Substituting a Three-Helix Minibinder Against a Luciferase Domain-Containing Protein

Our target today was a luciferase domain-containing protein, or possibly one domain of a longer chain. This was the sequence used: MTLALRAMTQLAAWPDLSEARPSCGTGRALRSARDEIVHFHSDHEADLHLTARAIRRYEDHLRGATAVRMVPGSRWVTIRLDVDADIHLLLTLVSVALQSHQAWPAAGDTAPAECNEHRGASLPRTILSGS

The binding site was built mostly from helices. One stretch of the target offered Arg57, Tyr58, His61 and Gly64, and another ran from Ala85 through His88, Leu89, Leu91, Thr92, Leu93, Ser95 and Val96 to Leu98 and Gln99. Loops supplied the edges: Trp14, Pro15 and Asp16 on one, Ala65 and Thr66 on another, and Gln102 and Trp104 beyond the second helical stretch. So the surface was mixed, with greasy patches, aromatic rings and many polar groups close together.

The binder was a 94-residue minibinder with three helices, and it began as this sequence: DEEEEEEEELAAELKVVMERELQRMLQVYQRIIKEWEEILKEEDEEEGEDKEERREKLEELEEKIEDLDEELDELYERLFELFGLPRKEERRRR

Predicted structure:
């Protein structure tokens, strides 16, 4: 079982989360009653909708975490899943996201808030796969 | 080394306990916010003296939400330390 699948399986058991089709059209998503919270586009990464408020609140922690990639201008962060400890970090950050989404249905929820699928360092898969 | 193995086992147990505590606190938080939203929704239908009582209920729920926000923030800081994330450099404990 991949790390992303393990993380998704644990998170899907949370009463506040359910699986849904991602708005970006790629991969799998978990959503709350209000918003998409996590996207999984590969076995080794998760995109998390932290919100701008949560990113500002925990910016020093996020910048210092090697598993976390911040994207300028984005309300989403990307978390690499290379070791089991990364799953625990992801679960903690999902809790932060859920809190932030619940307390502050921000006016920015209606703005285009795309996940980081198109902003990541990843090269196009078709080129890398060689098929 | 027996000391390293014991510390790893205790850390793993602590992570599971803390993750369950997060879920529990989030469920309470969600219920309080839902109650707060339901009271706000009723505002359009109320008249007279009931507005002041409803406003007092809203303030009480908002205080509980703020208290839970602080508790969750403290829990997140502890979890960040467990995962080895750096603390804010410009702040020191007193």
């Amino acid at each position: 079982m991949t790390l992303a699948l393990r993380a998704m399986t644990q998170l899907a058991a949370w009463p506040d989360l359910s699986e849904a089709r991602p708005s970006c059209g790629t991969g799998r998503a978990l959503r709350s009653a209000r918003d998409e919270i996590v996207h999984f586009h590969s076995d080794h990464e998760a995109d998390l909708h932290l919100t701008a408020r949560a990113i500002r609140r925990y910016e020093d922690h996020l910048r210092g975490a090697t598993a976390v990639r911040m994207v300028p201008g984005s309300r989403w962060v990307t978390i690499r899943l290379d070791v089991d400890a990364d799953i625990h970090l992801l679960l903690t950050l999902v809790s932060v996201a859920l809190q932030s989404h619940q307390a502050w249905p921000a006016a920015g929820d209606t703005a285009p808030a795309e996940c980081n699928e198109h902003r990541g360092a990843s090269l196009p898969r078709t080129i890398l796969s060689g098929s | 080394d027996e000391e390293e193995e014991e510390e790893e086992e205790l850390a793993a147990e602590l992570k599971v306990v803390m993750e369950r505590e997060l879920q529990r606190m989030l469920q309470v938080y969600q219920r309080i916010i839902k109650e707060w939203e339901e009271i706000l929704k009723e505002e359009d239908e109320e008249e007279g003296e009931d507005k002041e009582e409803r406003r007092e209920k809203l303030e009480e729920l908002e205080e509980k939400i703020e208290d839970l926000d602080e508790e969750l923030d403290e829990l997140y800081e502890r979890l960040f330390e467990l995962f080895g994330l750096p603390r804010k450099e410009e702040r020191r404990r007193r």

Its first two helices did most of the work. On helix 1, Lys15 packed on the target's His88, Gln23 on Trp14, and Tyr29 on Gln99, Gln102 and Ala103. On helix 2, Asp73 formed a salt bridge with the target's Arg57, Tyr76 hydrogen-bonded around Ser95 and Gln99, and Phe80 sat among Tyr58, His61, Thr92 and Leu93.

The structures and the outcomes I describe were all computed, by a model that scores predicted interfaces; nothing was measured. Each design was compared with the best one so far, which I'll call the template.

1. We started on helix 1 with L26T. In the template, Leu26 packed on the target's Leu98 and Gln99. With threonine there, the design was less likely to bind, by the model. The model did not settle on a trustworthy placement, so there were no new contacts to read. A plausible reason is that threonine, smaller and more polar, offered less nonpolar surface to Leu98. The starting design remained the template.

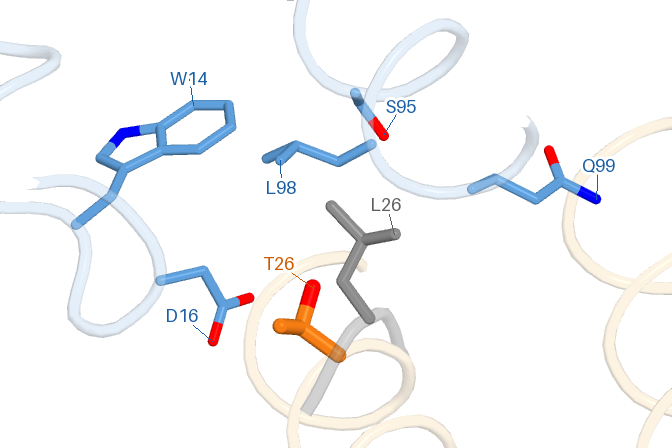
L26T at binder position 26, with the old side chain in gray, the new one in orange and the target's Trp14, Asp16, Ser95, Leu98 and Gln99 in blue, laid onto the earlier design's pose. Dashes in these pictures mark polar contacts in a single prediction; the text goes by what most predictions agree on, which may be fewer bonds.

2. The next substitution, L22I, was also on helix 1, where Leu22 packed on the target's Ser95. It kept the side chain nonpolar and changed only its branching. Predicted affinity was much higher, and this design became the template. Oddly, Ile22 itself made only slight contact with Ser95. Nearby, the binder's Gln23 gained a hydrogen bond to that same serine, while Leu26 lost its packing on Leu98, Ile33 its packing on Ala103, and Tyr76 its packing on Tyr58. The new hydrogen bond may have helped, but the contacts as a whole don't explain so large a gain.

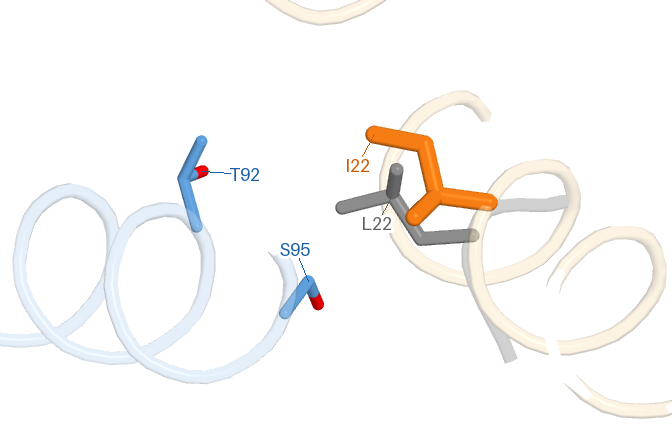
L22I at binder position 22, with the target's Thr92 and Ser95.

3. With Ile22 in place, attention moved to helix 2 and L79I. Leu79 packed on the target's Thr92. This was again a swap between two nonpolar side chains of equal size, yet the design was far less likely to bind, by the model. No reliable pose came back, so the contacts can't tell us why. Since size and polarity barely changed, the difference in branching is the natural suspect, and no more than that. The template stood.

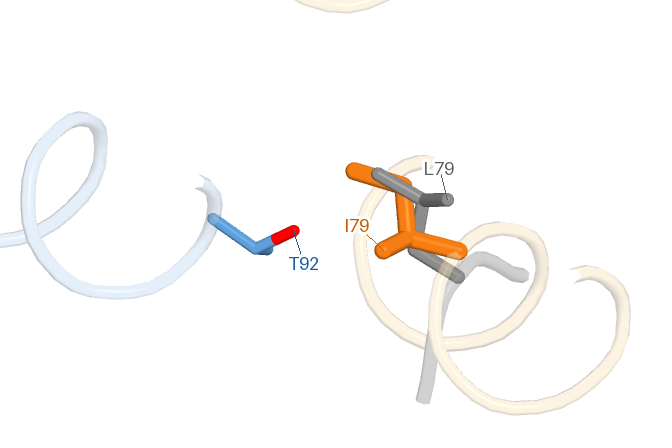
L79I at binder position 79, with the target's Thr92.

4. Two substitutions came together here: Q27Y on helix 1 and L79H on helix 2. Gln27 had only light contact with the target's Pro15 and Asp16, while Leu79 packed on Thr92. The model put predicted affinity much lower, and the pair was dropped. Tyr27 still only grazed Pro15. His79 kept its packing on Thr92 and added a hydrogen bond to it, but the whole pose shifted, Gln23 lost its hydrogen bond to Ser95, and Phe83 lost Thr92. A polar ring in place of leucine may have suited this spot poorly, though the pair can't say which substitution did the harm.

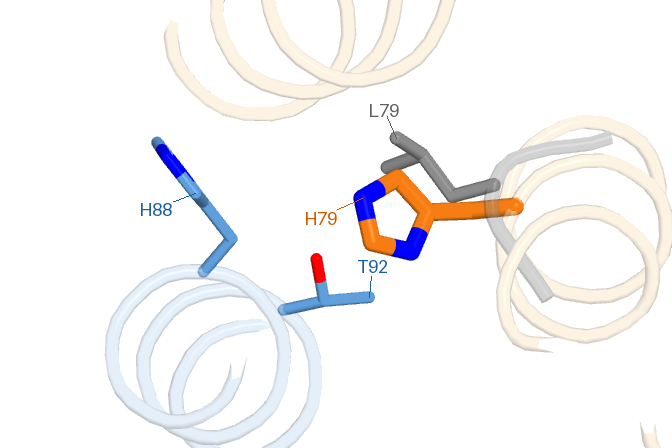
L79H at binder position 79, with the target's His88 and Thr92.

5. E19P placed a proline in helix 1, where Glu19 had hydrogen-bonded to the target's His88. The resulting design was less likely to bind, by the model, and the template was kept. Pro19 made no lasting contact with the target, and Gln23's hydrogen bond to Ser95 disappeared too. Leu26 did pick up Leu98, and the binder's Trp36 packed on the target's Trp104, but those gains didn't make up the difference. Proline can't make glutamate's side-chain hydrogen bond, and it tends to disturb a helix, so either effect could have contributed.

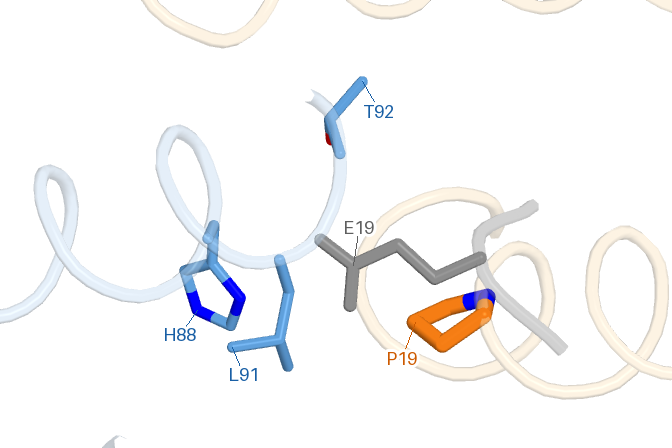
E19P at binder position 19, with the target's His88, Leu91 and Thr92.

6. On helix 2, Y76V removed a busy residue. Tyr76 packed on the target's Ser95 and Val96, and hydrogen-bonded to the backbone of Ser95 and to Gln99. Predicted affinity fell a long way, and the template did not change. The model gave no dependable placement for the valine. The likely reason is simple: valine has no polar group in its side chain, so it could replace neither hydrogen bond, and it is smaller than tyrosine as well.

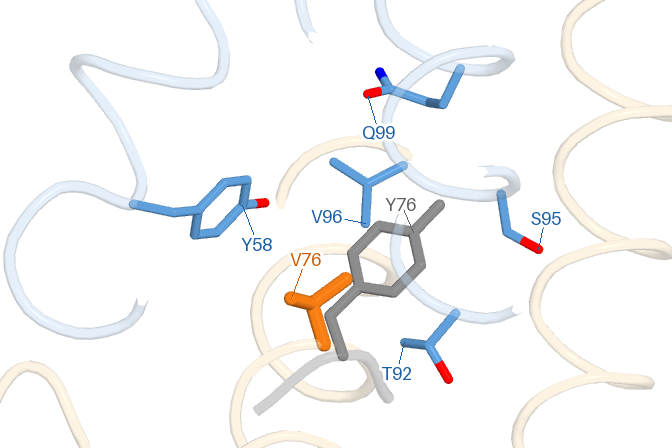
Y76V at binder position 76, with the target's Tyr58, Thr92, Ser95, Val96 and Gln99.

7. Another pair followed, Q23F on helix 1 and L79V on helix 2. Gln23 packed on the target's Trp14 and hydrogen-bonded to Ser95; Leu79 packed on Thr92. By the model, this design was much less likely to bind than the template, which stayed in place. Phe23 kept its packing on Trp14, and no hydrogen bond to Ser95 was possible from its nonpolar ring. Val79, shorter than leucine, had only a faint touch on Thr92. Leu26 and Gln27 gained some packing nearby, while Lys15 and Phe83 each lost a contact. Either substitution could account for the drop, and the pair doesn't separate them.

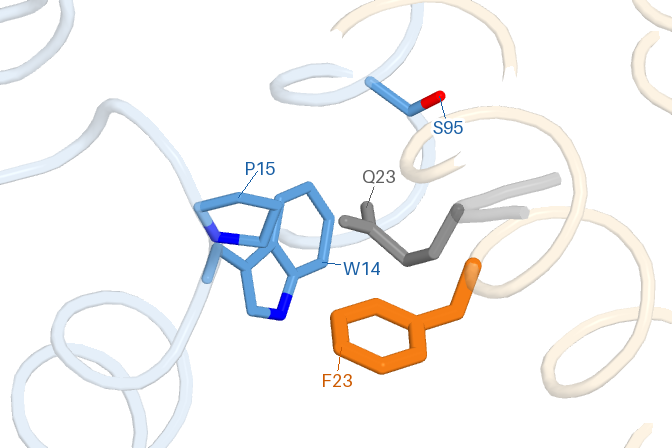
Q23F at binder position 23, with the target's Trp14, Pro15 and Ser95.

8. Q23N returned to the same helix 1 position by itself. Asparagine carries the same amide group as Gln23, on a shorter side chain, so here was a direct look at the packing on the target's Trp14 and the hydrogen bond to Ser95. Much lower predicted affinity was the result, and the substitution was not carried forward. No confident placement emerged. Perhaps the shorter side chain could not serve both target residues at once.

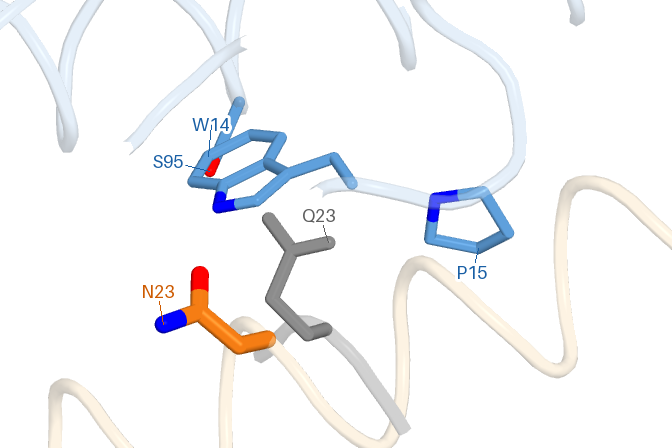
Q23N at binder position 23, with the target's Trp14, Pro15 and Ser95.

9. F83R exchanged an aromatic ring near the end of helix 2 for a long, positively charged side chain. Phe83 packed on the target's His88, Leu89 and Thr92. The model made this design far less likely to bind, so the template held. Arg83 still packed on His88 and Leu89 but lost Thr92, and Lys15 let go of His88. Tyr76 gained packing on Tyr58, and the backbone of the binder's Leu85 gained a hydrogen bond to His61. The probable cost was placing a charge against a partly nonpolar surface, with no new charged partner to repay it.

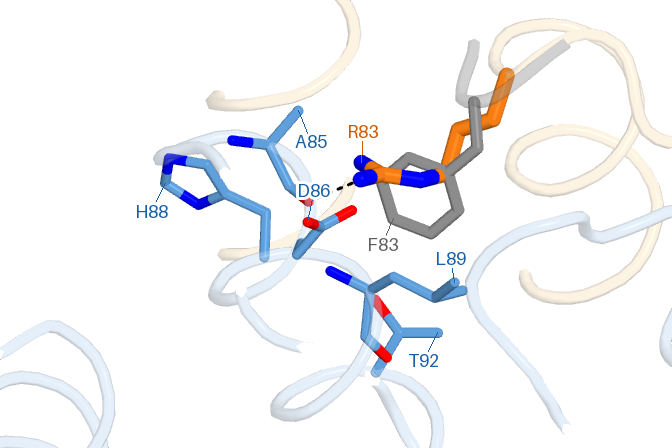
F83R at binder position 83, with the target's Ala85, Asp86, His88, Leu89 and Thr92.

10. Back on helix 1, K15N replaced the lysine that packed on the target's His88. Predicted affinity was essentially unchanged, and the substitution was not kept. Asn15 still packed on His88 and added a hydrogen bond to it, while Trp36 gained packing on Trp104. The extra hydrogen bond brought no visible benefit, perhaps because asparagine gave up solvent contacts to make it. Lysine's positive charge, at least, did not seem essential here.

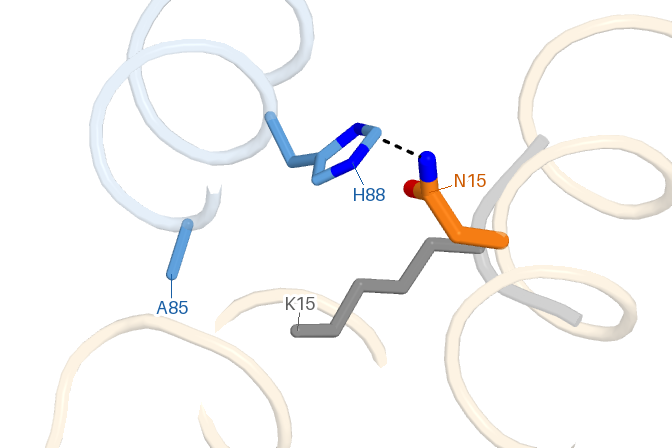
K15N at binder position 15, with the target's Ala85 and His88.

11. Y29E, farther along helix 1, put an acidic side chain where Tyr29 had packed on the target's Gln99, Gln102 and Ala103. This design was much less likely to bind, by the model, and the template went on unchanged. Glu29 had only a marginal contact with Gln99. The hydrogen bonds from Glu19 to His88 and from Gln23 to Ser95 were lost as well. It seems the negative charge found no partner here to make up for the packing that tyrosine had provided.

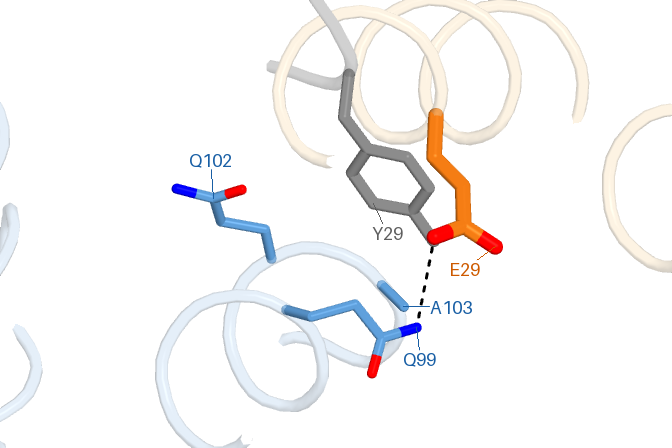
Y29E at binder position 29, with the target's Gln99, Gln102 and Ala103.

12. L72E made a similar change on helix 2, where Leu72 packed on the target's Gln99. Predicted affinity was far lower, and the substitution was set aside. The pose was too uncertain to give any contacts. The likeliest explanation is that a charged side chain was a poor replacement for a nonpolar one that had been packed against the target.

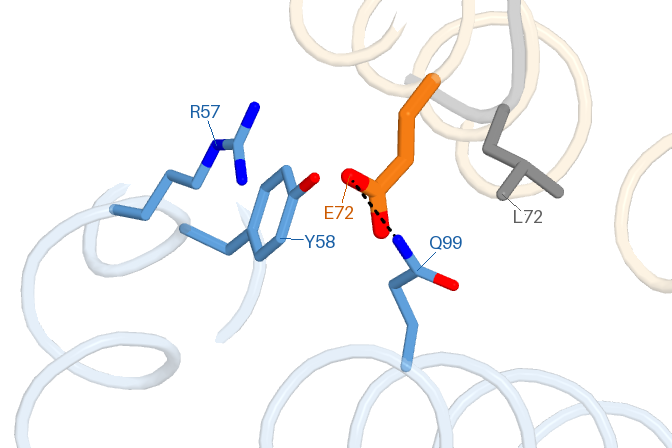
L72E at binder position 72, with the target's Arg57, Tyr58 and Gln99.

13. L79E tested the Thr92-packing position on helix 2 with a negative charge. By the model, the chance of binding dropped sharply, and the template remained as it was. Now look at the contacts: Glu79 packed on Thr92 and hydrogen-bonded to both His88 and Thr92, which sounds like an improvement. But the pose shifted, and Phe83 lost His88, Leu89 and Thr92 together. Local hydrogen bonds probably did not pay for that lost aromatic packing.

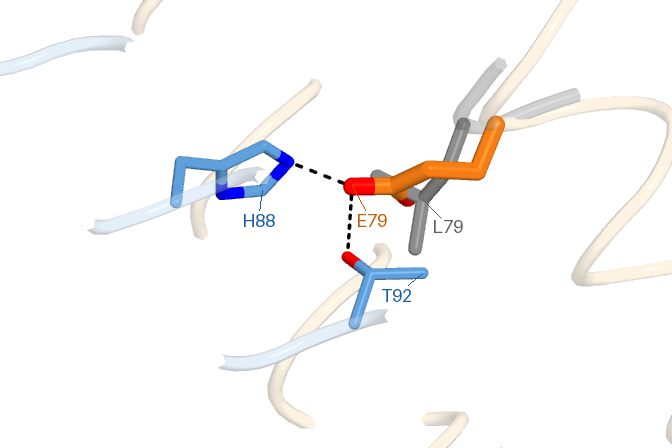
L79E at binder position 79, with the target's His88 and Thr92.

14. L79Y gave the same position a large aromatic side chain with a hydroxyl. Leu79's packing on Thr92 was again the contact at stake. Predicted affinity came out lower, and the template was retained. Tyr79 still packed on Thr92, but the pose shifted. Asp69 gained a salt bridge with the target's Arg53, and its backbone a hydrogen bond to Gln99. Against that, Gln23 lost its hydrogen bond to Ser95, and Tyr76 lost the one to Gln99. Tyrosine's extra bulk may have forced this rearrangement.

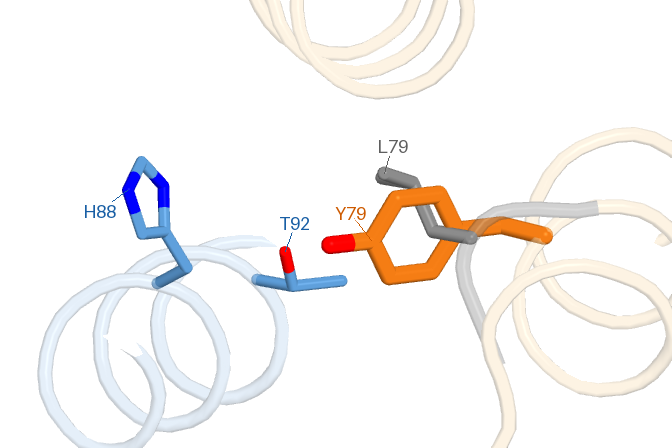
L79Y at binder position 79, with the target's His88 and Thr92.

15. L79F kept the ring and left out the hydroxyl, once more in place of the leucine on Thr92. The design was less likely to bind than the template, by the model, and was not adopted. Phe79 actually touched more of the target, packing on His88, Leu89 and Thr92. Phe83, however, lost His88 and Thr92, and Gln23 lost Ser95. One reading is that the larger ring took over space its neighbor Phe83 had been using.

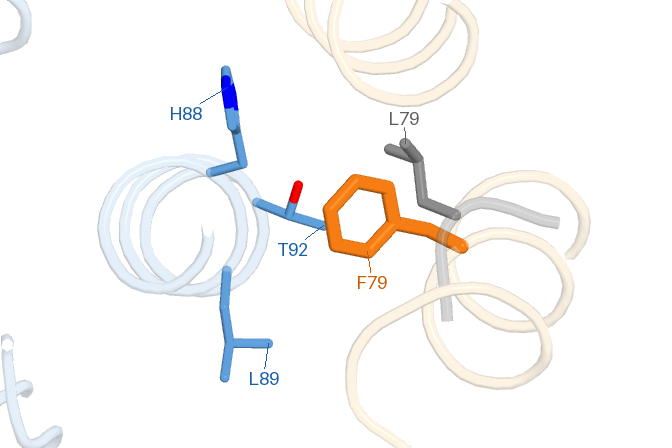
L79F at binder position 79, with the target's His88, Leu89 and Thr92.

16. K15A revisited the start of helix 1, trading the lysine on the target's His88 for a very small, nonpolar side chain. Predicted affinity was higher, and the design became the new template, now carrying L22I and K15A. Ala15 still packed on His88. Elsewhere, Phe80 gained Leu89 and Phe83 gained Ala85, though Phe83 lost Thr92. A small, uncharged side chain may simply have fitted beside these nonpolar groups more easily than lysine.

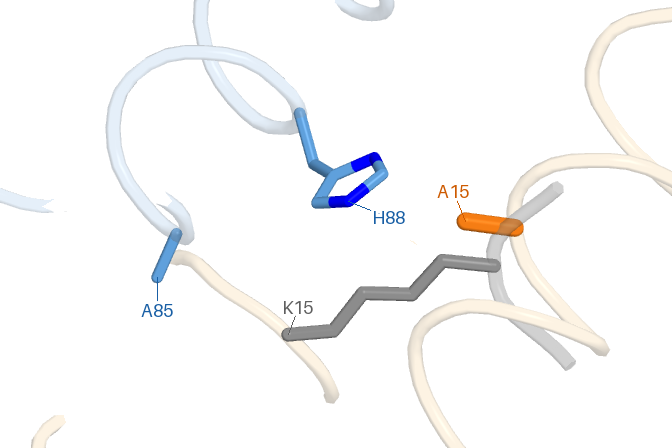
K15A at binder position 15, with the target's Ala85 and His88.

17. On that template came a pair, L26M on helix 1 and E77A on helix 2. Leu26 now packed on the target's Ser95 and Gln99, and Glu77 made only passing contact with His61. The model rated this design much less likely to bind, and neither substitution was carried forward. Met26 packed on Leu98 and Gln99 but not on Ser95, Ala77 had no steady contact, and Gln23 lost its hydrogen bond to Ser95. That lost polar contact may be part of the story, but the two substitutions can't be told apart.

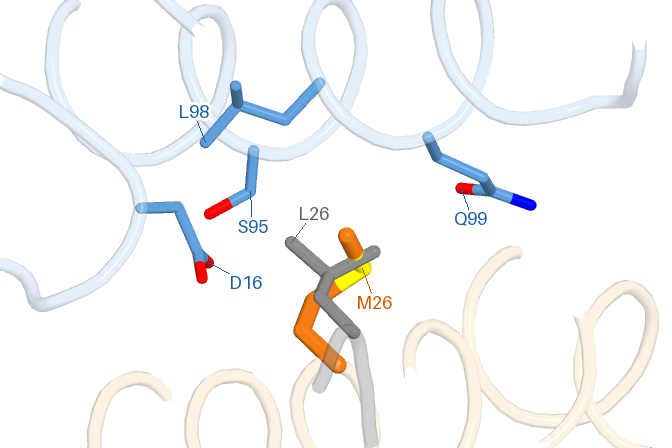
L26M at binder position 26, with the target's Asp16, Ser95, Leu98 and Gln99.

18. Y29R on helix 1 was combined with E77I on helix 2. Tyr29 packed on the target's Gln99, Gln102 and Ala103, and Glu77 still just grazed His61. Together they made the design more likely to bind, by the model, and both were carried into the template. Arg29 packed on Gln99 and hydrogen-bonded to the backbone of Gln102. Ile77 packed on His61, and the binder's Pro86 gained packing on Thr66. New polar contact at one position and new nonpolar contact at the other may both have helped, but the credit belongs to the pair.

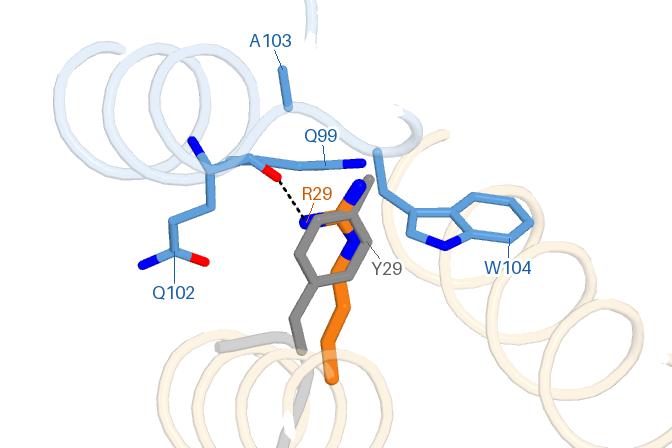
Y29R at binder position 29, with the target's Gln99, Gln102, Ala103 and Trp104.

19. E21K reversed a charge on helix 1, at a residue with no steady contact with the target. Predicted affinity was practically the same, and the template was left alone. Lys21 made no steady contact either, though Gln30 gained packing on Gln102. A residue that doesn't reach the target would be expected to have little influence.

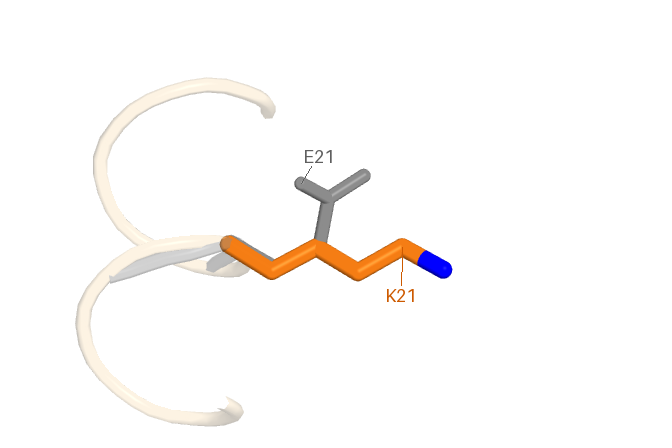
E21K at binder position 21, where no target residue is close enough to be drawn.

The best design overall was therefore the one from the eighteenth trial, carrying L22I, K15A, Y29R and E77I. By the model, it was far more likely to bind than the starting design. Its sequence was: DEEEEEEEELAAELAVVMEREIQRMLQVRQRIIKEWEEILKEEDEEEGEDKEERREKLEELEEKIEDLDEELDELYIRLFELFGLPRKEERRRR

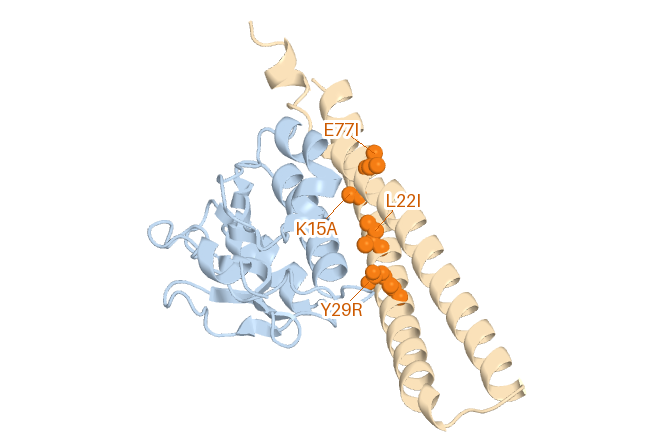
The whole final complex, with the target in pale blue, the binder in pale orange and the side chains that differ from the start shown as orange spheres.

So what did this target want from a binder, as far as the predictions go? On helix 2, they favored leucine at position 79, against Thr92. Every design that replaced it fell, whether the newcomer was branched, aromatic, polar or charged, although the histidine and valine versions came with a second substitution. Extra contacts there did not help, and several of those designs disturbed Phe83. The predictions also favored Tyr76, which both packs and hydrogen-bonds near Ser95 and Gln99, a nonpolar Leu72 on Gln99, and an aromatic Phe83 near His88.

On helix 1, they favored glutamine at position 23, long enough to pack on Trp14 and polar enough to hydrogen-bond to Ser95. Asparagine failed there alone, while phenylalanine was tried only in a pair. Leucine looked preferable to threonine at position 26; methionine remains unresolved. Isoleucine was favored at 22, for reasons the contacts leave open, and small, nonpolar alanine at 15, beside His88. Position 29 disfavored glutamate, and arginine did well there alongside Ile77, so the separate value of each is unknown.

What to avoid, on this evidence, is a charge where a nonpolar side chain packs, as at 72, 79 and 83, or a proline within helix 1 at 19. A new hydrogen bond is also no guarantee: at 15 and 79, the predictions gave it no reward. Before trusting a substitution, check what its neighbors have lost.